Designing a minibinder for an SMI1/KNR4 family protein

The chemical problem at this site is how to cover a largely nonpolar helical surface with charged residues along its edge. The target is an SMI1/KNR4 family protein from an unclassified Embleya, possibly one domain of it. Its Leu67, Val71, Val73, Val74, Ala75, Ala77 and Tyr78 offer hydrocarbon and an aromatic ring, while its Glu26, Asp62, Arg68 and Lys70 need water or polar partners.

Target sequence: MDLSHVLSGPSLNHNVDSDWRDFETEFNVALPSSYKDFISAYGPCVINDTLTLFHPRAPEADDSLSLRWKVSVVAAAYGEMDPSLVPYRIFPAPGGIFPVGHTTWGHEVFLRPRAHLSIDGWAVLVDWDGTWLDYQICFRDFLERALTGDIHFFHESVLDEPSSYELVGRVL

Starting binder, 66 residues: MARIRLGPNAYFDPERQEVIIYTEKDVVRVRITGADTVRVIRSSGETVDLPLSDLPEYFREIKREE

Structure prediction before any mutation:
């Protein structure tokens, strides 16, 4: 994925094809190419001091996709989540949503499988303090439209062009 | 950093990298210690190291004893 028209600085071009194969095998899932391509190119990052996106090889607990998913596996080992508290099932529950990042205020960002659509049709879903925002678009479209301001996601940063990002950890 | 709620009985403590699970009779901490391994810490102080894959059976035993 090339978002150079809306992000400052060059792609880091961290080739992680083997990392994604290992990650997807470990958790027995497949993820959308649009999401994987972005994370492969830009690594674990914070975009506009607002949106943190996890990476499988991030060493820090707050940036590690592998750690966040293991946390979900541990929680599920005891019991299922109560749907009256969280209206979506979360991985590893069958058909569950997949945590992929968060905002600086702790709003979790997920990928949501969409029934009868291919994996490329999975949507971005955000838990905004209990208000669940289903954008019904794929990760690439969500991110591009958020960065251009077509979707109101980055408040003051909608006025900053080009948008910035910062690596939050080392990619191996 | 505040604990992150994972479900009705489970929280994540990011500072300790522990999942905290409230069973009927115990507060069980599960620390992720490696790629496939965890350490389970009971409120008594008893610890056991397990493969991650063994956690469902471990929790079934706790529920059965409670």
């Amino acid at each position: 994925m090339d978002l150079s028209h809306v992000l400052s600085g060059p792609s880091l071009n961290h080739n992680v094809d083997s990392d994604w194969r290992d990650f997807e095998t470990e958790f027995n899932v497949a993820l959308p190419s649009s999401y994987k391509d972005f994370i492969s190119a830009y690594g674990p990052c914070v975009i506009n001091d607002t949106l943190t996106l996890f990476h499988p090889r991030a060493p820090e607990a707050d940036d590690s996709l592998s750690l966040r998913w293991k946390v979900s596996v541990v929680a599920a080992a005891y019991g299922e989540m109560d749907p009256s508290l969280v209206p979506y099932r979360i991985f590893p529950a069958p058909g569950g949503i997949f945590p992929v990042g968060h905002t600086t205020w702790g709003h979790e960002v997920f990928l949501r499988p969409r029934a009868h659509l291919s994996i490329d049709g999975w949507a971005v879903l955000v838990d905004w303090d209990g208000t669940w925002l289903d954008y019904q678009i794929c990760f690439r479209d969500f991110l591009e439209r958020a960065l251009t301001g077509d979707i109101h996601f980055f408040h003051e940063s909608v006025l900053d062009e080009p948008s910035s990002y910062e690596l939050v950890g080392r990619v191996l | 950093m505040a604990r992150i709620r994972l479900g009705p009985n489970a929280y994540f403590d990011p500072e300790r990298q522990e999942v905290i699970i409230y069973t009927e009779k115990d507060v069980v901490r599960v620390r992720i210690t490696g790629a496939d391994t965890v350490r389970v810490i009971r409120s008594s102080g008893e610890t056991v190291d397990l493969p991650l894959s063994d956690l469902p059976e471990y929790f079934r035993e706790i529920k059965r004893e409670e």

All structures and outcomes here are computed, not measured. Each round makes substitutions in the working design, the best binder so far, and is compared with it.

1. Problem: What does Met1Ser/Ala10Met do, at the binder's N-terminus and in its second strand? Solution: The variant is predicted to bind better. Met1 has no steady contact, whereas Ser1 hydrogen-bonds to the target's Asp62. Ala10 only grazes target Ala75, but the longer Met10 lies against both Ala75 and Tyr78, plausibly covering more nonpolar surface. The binder's Gln17 also gains target Leu67. Either substitution could be responsible, and both enter the working design.

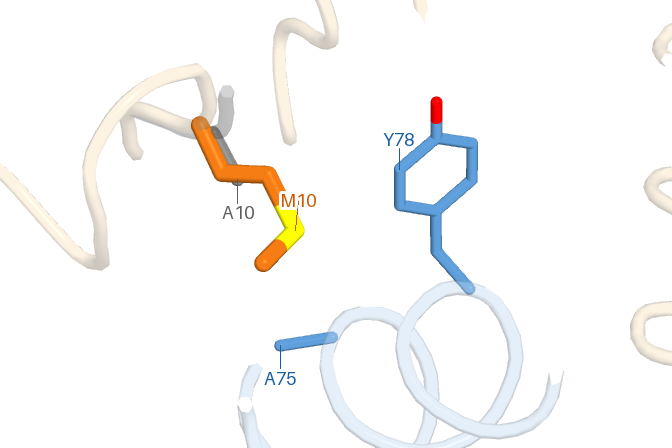
Ala10Met beside target Ala75 and Tyr78, with the old binder laid onto the new pose; in close-ups the old side chain is gray, the new one orange and target residues blue. Dashes in these pictures mark polar contacts in a single prediction; a bond that most other predictions lack is treated as absent in the text.

2. Problem: How does Asn9Gly/Ala35Ser, in two binder loops, compare? Solution: It comes out about level in the prediction. Gly9 gives up the faint touch of Asn9 on target Tyr78. Ser35, like alanine, just brushes target Glu26 and Lys70, though no longer Phe27. Such marginal contacts probably contribute little, and the working design stays as it is.

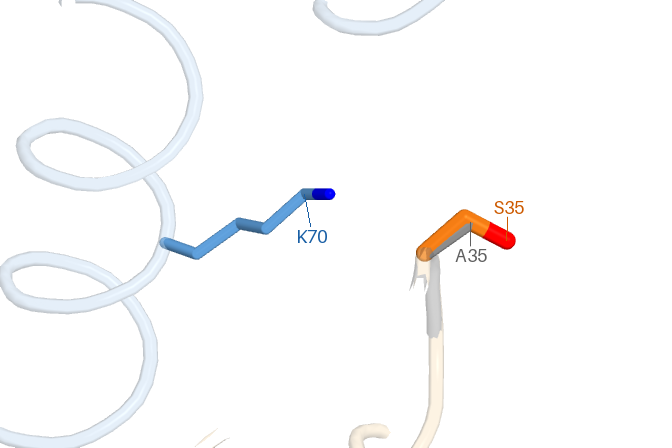
Ala35Ser near target Lys70, with the old binder laid onto the new pose.

3. Problem: What follows from Leu55Gln/Phe59Met in the binder's helix? Solution: The variant greatly underperforms in silico. In the working design, Leu55 rests on target Val74, and Phe59 spans target Ala77, Tyr78 and Met81. The variant cannot be placed reliably, so its contacts are unknown. A polar amide and a flexible chain may be poor replacements on this nonpolar patch. Neither is kept.

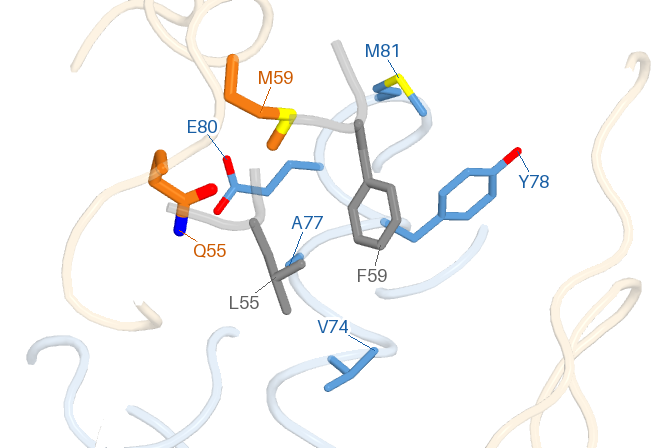
Leu55Gln/Phe59Met laid onto the earlier pose, near target Val74, Ala77, Tyr78 and Met81.

4. Problem: Where does Pro8Phe/Phe12Asp, in a loop and the second strand, lead? Solution: It is predicted to bind far worse, and is set aside. The binder adopts a different pose, with Phe8 against target His102, whereas Pro8 lies on Leu85. Phe12 covers target Leu67, Arg68 and Val71, but Asp12 holds no steady contact. A short carboxylate probably cannot replace that ring, even with an arginine nearby.

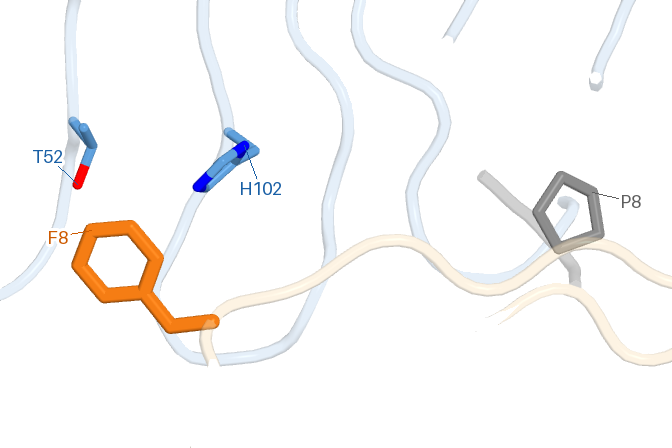
Pro8Phe with target Thr52 and His102, the old binder laid onto the new pose.

5. Problem: What is the effect of two aromatic substitutions, Pro14Tyr/Leu55Phe, in a loop and the helix? Solution: The pair is far inferior by the score and is dropped. Position 14 moves from target Asp62 to Ala61. Phe55 loses leucine's contact with target Val74 and merely skims Ala77. The binder's Thr23, Ile32 and Phe59 also lose target Tyr78, Leu67 and Ala77, respectively, suggesting that added bulk disturbs the wider fit.

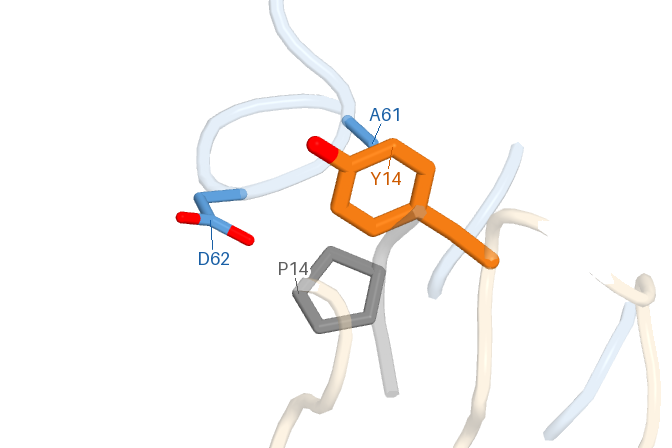
Pro14Tyr beside target Ala61 and Asp62.

6. Problem: How does the design respond to Gln17Tyr/Val30Phe, in its third and fourth strands? Solution: It comes out far behind in the prediction, so neither is retained. Tyr17 keeps glutamine's contact with target Leu67, adds Ala61 and Val71, and hydrogen-bonds to the Ala61 backbone. Phe30 sits on target Val74, as valine does, and binder Asn9 gains a hydrogen bond to target Tyr78. However, binder Phe12 loses Leu67 and Thr23 loses Tyr78. The new rings may crowd established packing, though the contacts hardly explain so large a drop.

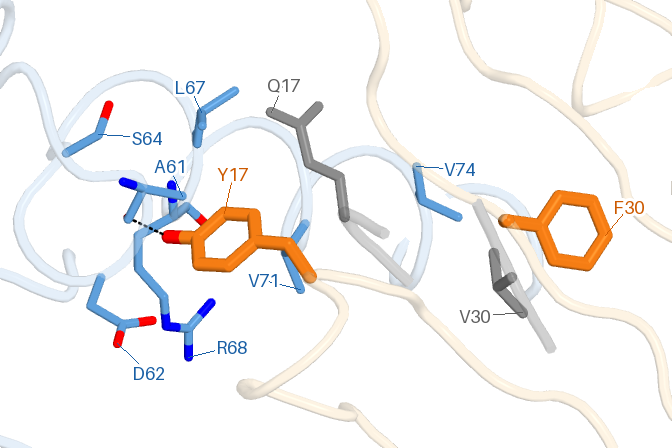
Gln17Tyr/Val30Phe with target residues including Ala61, Leu67, Val71 and Val74.

7. Problem: What comes of Phe12Glu/Phe59Met, in the second strand and the helix? Solution: Predicted binding is much worse, and no dependable pose emerges. The variant gives up the ring over target Leu67, Arg68 and Val71 as well as the ring over Ala77, Tyr78 and Met81. Glutamate, like aspartate, seems ill suited to a largely nonpolar patch, but its effect cannot be separated from that of Met59. The working design stands.

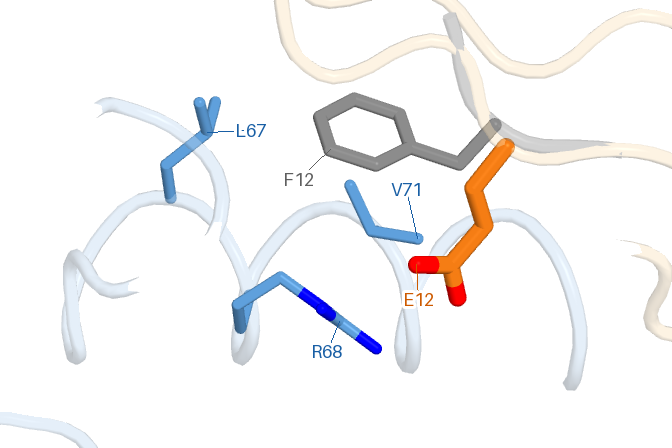
Phe12Glu laid onto the earlier pose, near target Leu67, Arg68 and Val71.

8. Problem: How does the helix take Leu52Gln/Phe59Tyr? Solution: This variant is far inferior by the score and is discarded. Beforehand, Leu52 touches target Val73 and Phe59 covers Ala77, Tyr78 and Met81; afterwards, the binder's placement is uncertain. Both substitutions bring polar groups to nonpolar contacts, and shedding their water without finding hydrogen-bond partners may be costly.

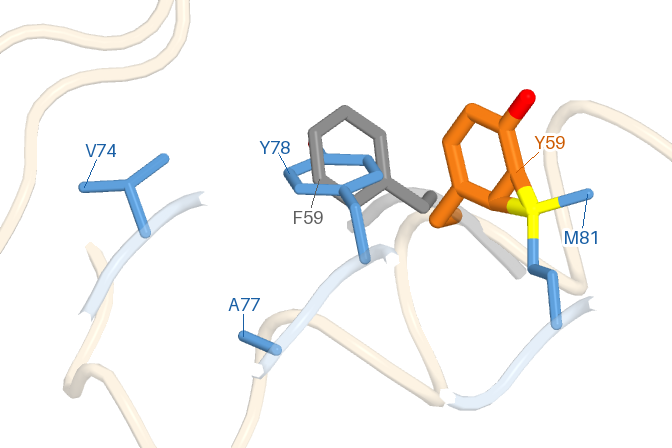
Phe59Tyr with target Val74, Ala77, Tyr78 and Met81.

9. Problem: What happens when Leu6Ala/Leu52Val shortens side chains in the first strand and the helix? Solution: The result underperforms by a wide margin in silico and is not kept. Ala6 scarcely reaches target Val71, which Leu6 packs against, while Val52 still meets Val73. The pose shifts, with binder Leu55 gaining target Ala77 and Ile32 losing Leu67. The leucines' length may help seat the binder.

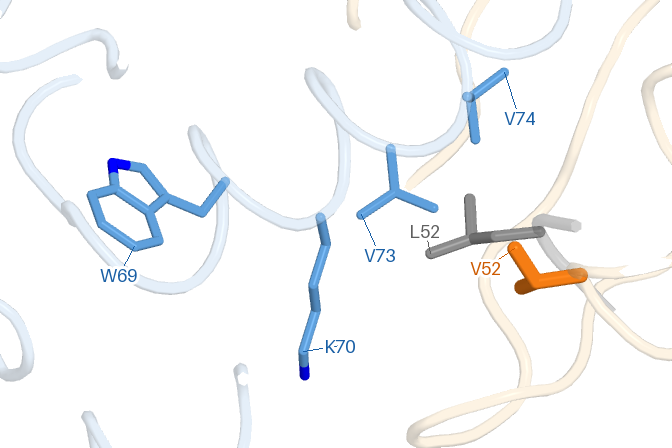
Leu52Val with target Trp69, Lys70, Val73 and Val74.

10. Problem: What does Ile21Leu/Ile32Trp do in the third and fourth strands? Solution: It is predicted to bind much worse. Leu21 preserves the contact with target Tyr78. Trp32 keeps target Lys70 but trades Leu67 for Val74. Binder Leu55 and Phe59 gain target Ala77 and Val74, respectively, while Met10 loses Tyr78 and Gln17 loses Leu67. The large indole may force this rearrangement, although Leu21 could contribute. Both isoleucines stay.

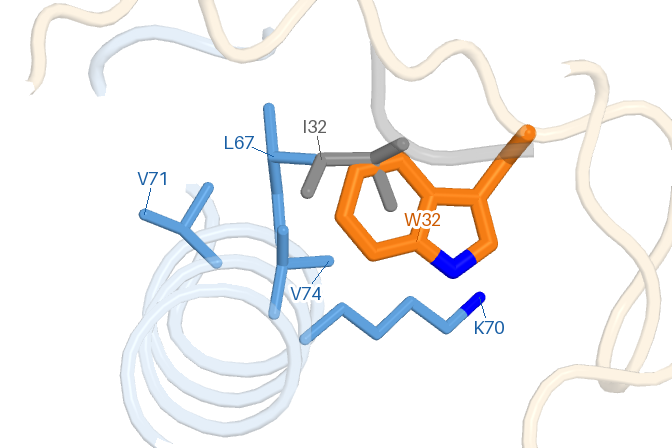
Ile32Trp among target Leu67, Lys70, Val71 and Val74.

11. Problem: How does Met10Ala/Leu55Ile, in the second strand and the helix, fare? Solution: It comes out behind in the prediction and is dropped. Ala10 loses methionine's packing on target Ala75 and Tyr78, while Ile55 still meets Val74. Binder Leu6 gains target Ala75 and Leu52 gains Lys70, but binder Asp36 comes close to the like-charged target Glu26. This fits a useful role for Met10, though isoleucine's lower helix preference could also matter.

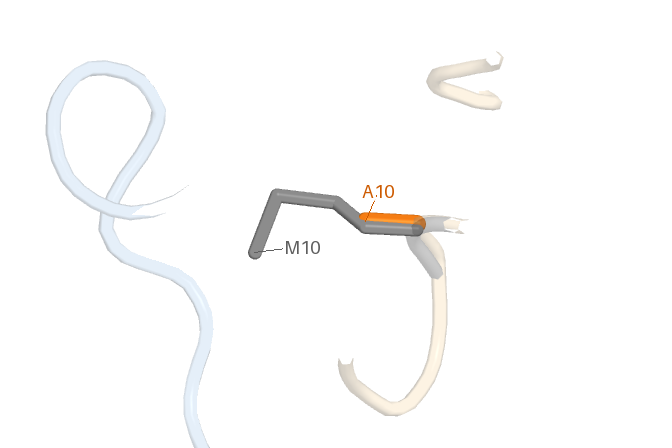
Met10Ala, with the old binder laid onto the new pose and no target residue close enough to draw.

12. Problem: What is the result of Leu55Pro/Phe59Val in the helix? Solution: The variant falls far behind in the prediction and has no trustworthy pose. It replaces the side chains covering target Val74, Ala77, Tyr78 and Met81. Proline may distort the helix, and valine has much less reach than phenylalanine. Neither is adopted.

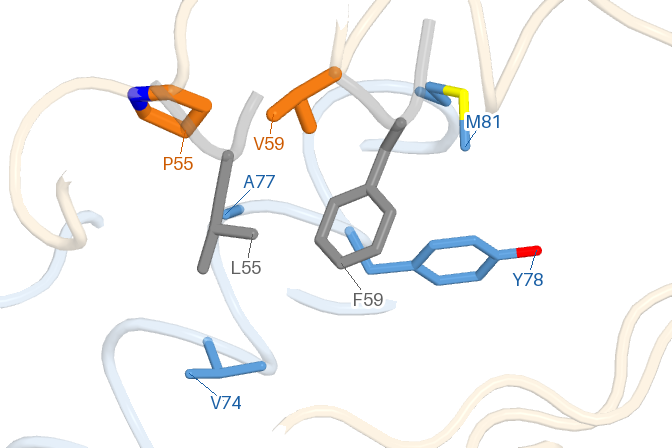
Leu55Pro/Phe59Val laid onto the earlier pose, near target Val74, Ala77, Tyr78 and Met81.

13. Problem: What about Glu24Pro/Pro51Thr, in a loop and the sixth strand? Solution: This pair outperforms the working design in silico. Neither position touches the target steadily, before or after, though binder Ile32 gains target Val71. Proline might stiffen the loop and threonine might suit the strand, but the contacts leave the cause open. Both join Ser1 and Met10 in the working design.

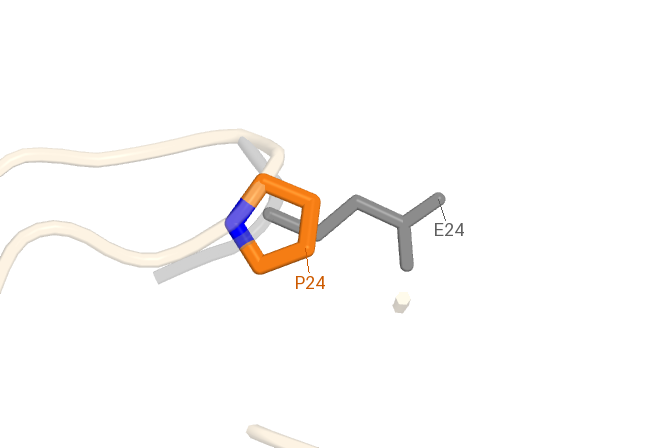
Glu24Pro, with the old binder laid onto the new pose and no target residue near enough to show.

14. Problem: How does Thr23Arg/Ile41Thr, in the third and fifth strands, compare? Solution: It is inferior by the score and is left out. Arg23 hydrogen-bonds to target Tyr78 in place of threonine's packing, while position 41 has no steady target contact in either form. Binder Gln17 loses target Ala61 and Ile32 loses Val71. The hydrogen bond may not repay the lost packing, or Thr41 may support the fold less well.

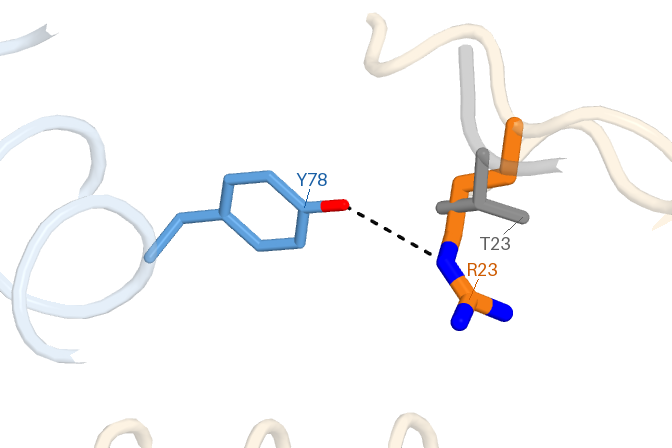
Thr23Arg beside target Tyr78, with the old binder laid onto the new pose.

15. Problem: What follows from Ile32Val/Phe59Tyr, in the fourth strand and the helix? Solution: Binding is predicted to be far worse, and the pair is rejected. Ile32 spans target Leu67, Lys70 and Val71, whereas Val32 only grazes Leu67. In a different pose, Tyr59 lies on target Ala76 instead of Ala77 and Tyr78. Losing a methylene and adding a hydroxyl are small changes, which suggests a close fit at one or both positions.

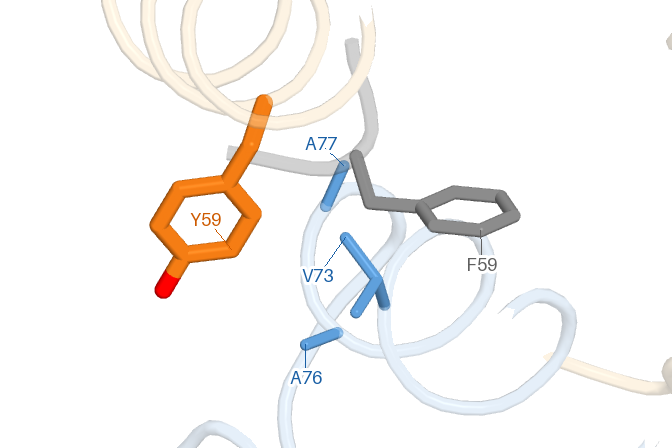
Phe59Tyr near target Val73, Ala76 and Ala77, with the old binder laid onto the new pose.

16. Problem: What do the basic residues of Gln17Lys/Glu61Arg do in the third strand and the helix? Solution: They perform about the same in silico, so the working design is unchanged. Lys17 lies against target Ala61 and Leu67 just as glutamine does, probably through its methylenes. Binder position 61 has no steady contact either way. Binder Ala35 gains a backbone hydrogen bond to target Lys70, while Pro14 loses Asp62.

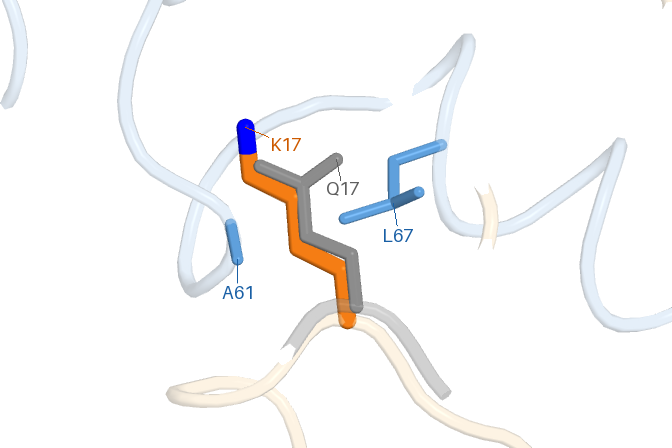
Gln17Lys beside target Ala61 and Leu67.

17. Problem: Where does Gly7Gln/Ile32Gln, in the first and fourth strands, leave the design? Solution: It underperforms heavily in silico, with no reliable placement, and is not carried forward. Gly7 only brushes target Met81, but Ile32 packs against Leu67, Lys70 and Val71. An amide is probably a poor match for that hydrocarbon surface, and replacing glycine could also strain the backbone.

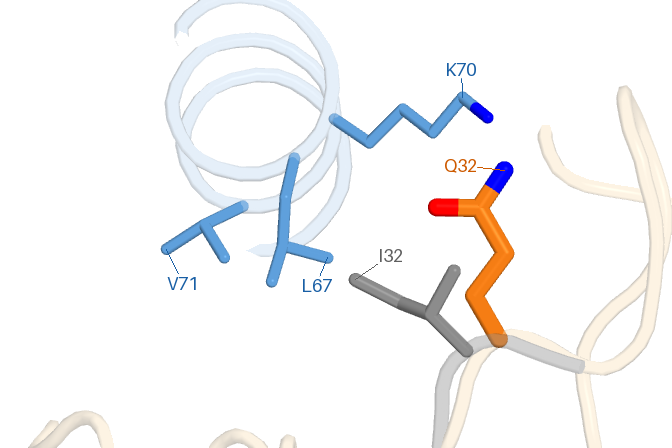
Ile32Gln laid onto the earlier pose, near target Leu67, Lys70 and Val71.

18. Problem: What is the effect of Leu6Phe/Gln17Asn, in the first and third strands? Solution: The variant is predicted to bind worse and is not kept. Phe6 extends leucine's contact with target Val71 to Arg68 and Ala75, while the shorter Asn17 keeps target Leu67 but loses Ala61. The ring may fit awkwardly, or the lost reach may outweigh it; the contacts do not settle which.

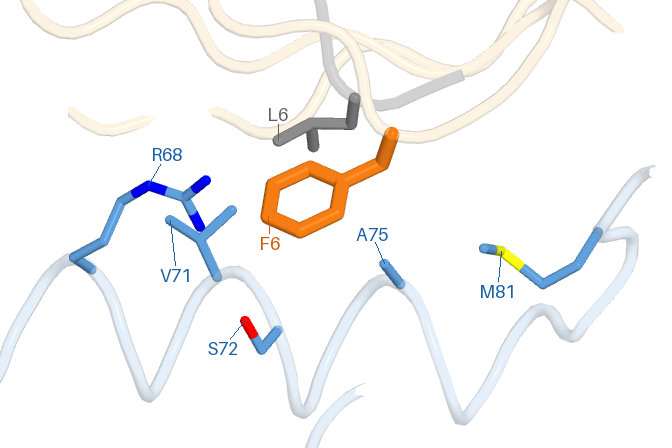
Leu6Phe with target residues including Arg68, Val71 and Ala75.

The best design overall comes from round 13. It carries Met1Ser/Ala10Met/Glu24Pro/Pro51Thr, comes out far ahead of the start in the prediction, and has a confidently modelled interface.

Final binder: SARIRLGPNMYFDPERQEVIIYTPKDVVRVRITGADTVRVIRSSGETVDLTLSDLPEYFREIKREE

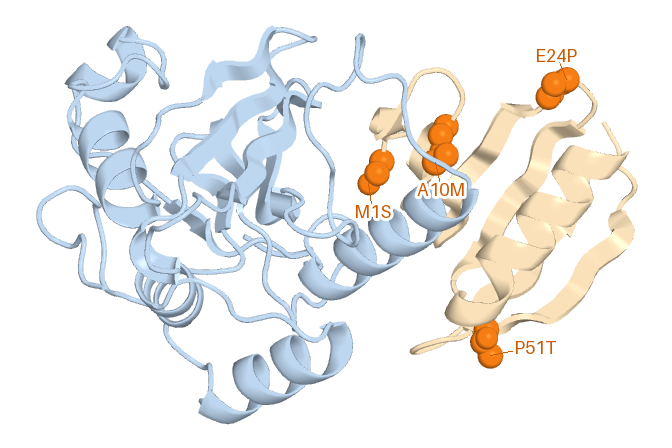
The whole final complex, with the target pale blue, the binder pale orange and side chains that differ from the start as orange spheres.

For this target, the predictions favor closely fitted nonpolar side chains along the helical site. From the binder's strands, Leu6, Phe12, Val19, Val30 and Ile32 cover the target's Leu67, Lys70, Val71 and Val74, while Met10, Ile21 and Thr23 gather around its Tyr78. From the binder's helix, Leu52, Leu55, Pro56 and Phe59 cover target Val73, Val74, Ala77 and Tyr78. The favored pattern is phenylalanine at binder positions 12 and 59, leucine at 6, 52 and 55, isoleucine at 32, and a long nonpolar chain at 10.

At the rim, the predictions accommodate polar groups. Binder Ser1 hydrogen-bonds to target Asp62, Lys63 to the backbone of target Tyr78, and glutamine or lysine at 17 reaches target Ala61 and Leu67. Pro24 and Thr51 are favored as a pair despite lacking steady contacts of their own.

The predictions argue against charges or polar groups in the nonpolar patch, shortening the side chains that cover it, proline at binder position 55, and larger rings in place of its aliphatic residues. Added contacts or hydrogen bonds do not by themselves signal better predicted binding. Because every round pairs its substitutions, each single-position preference remains an inference.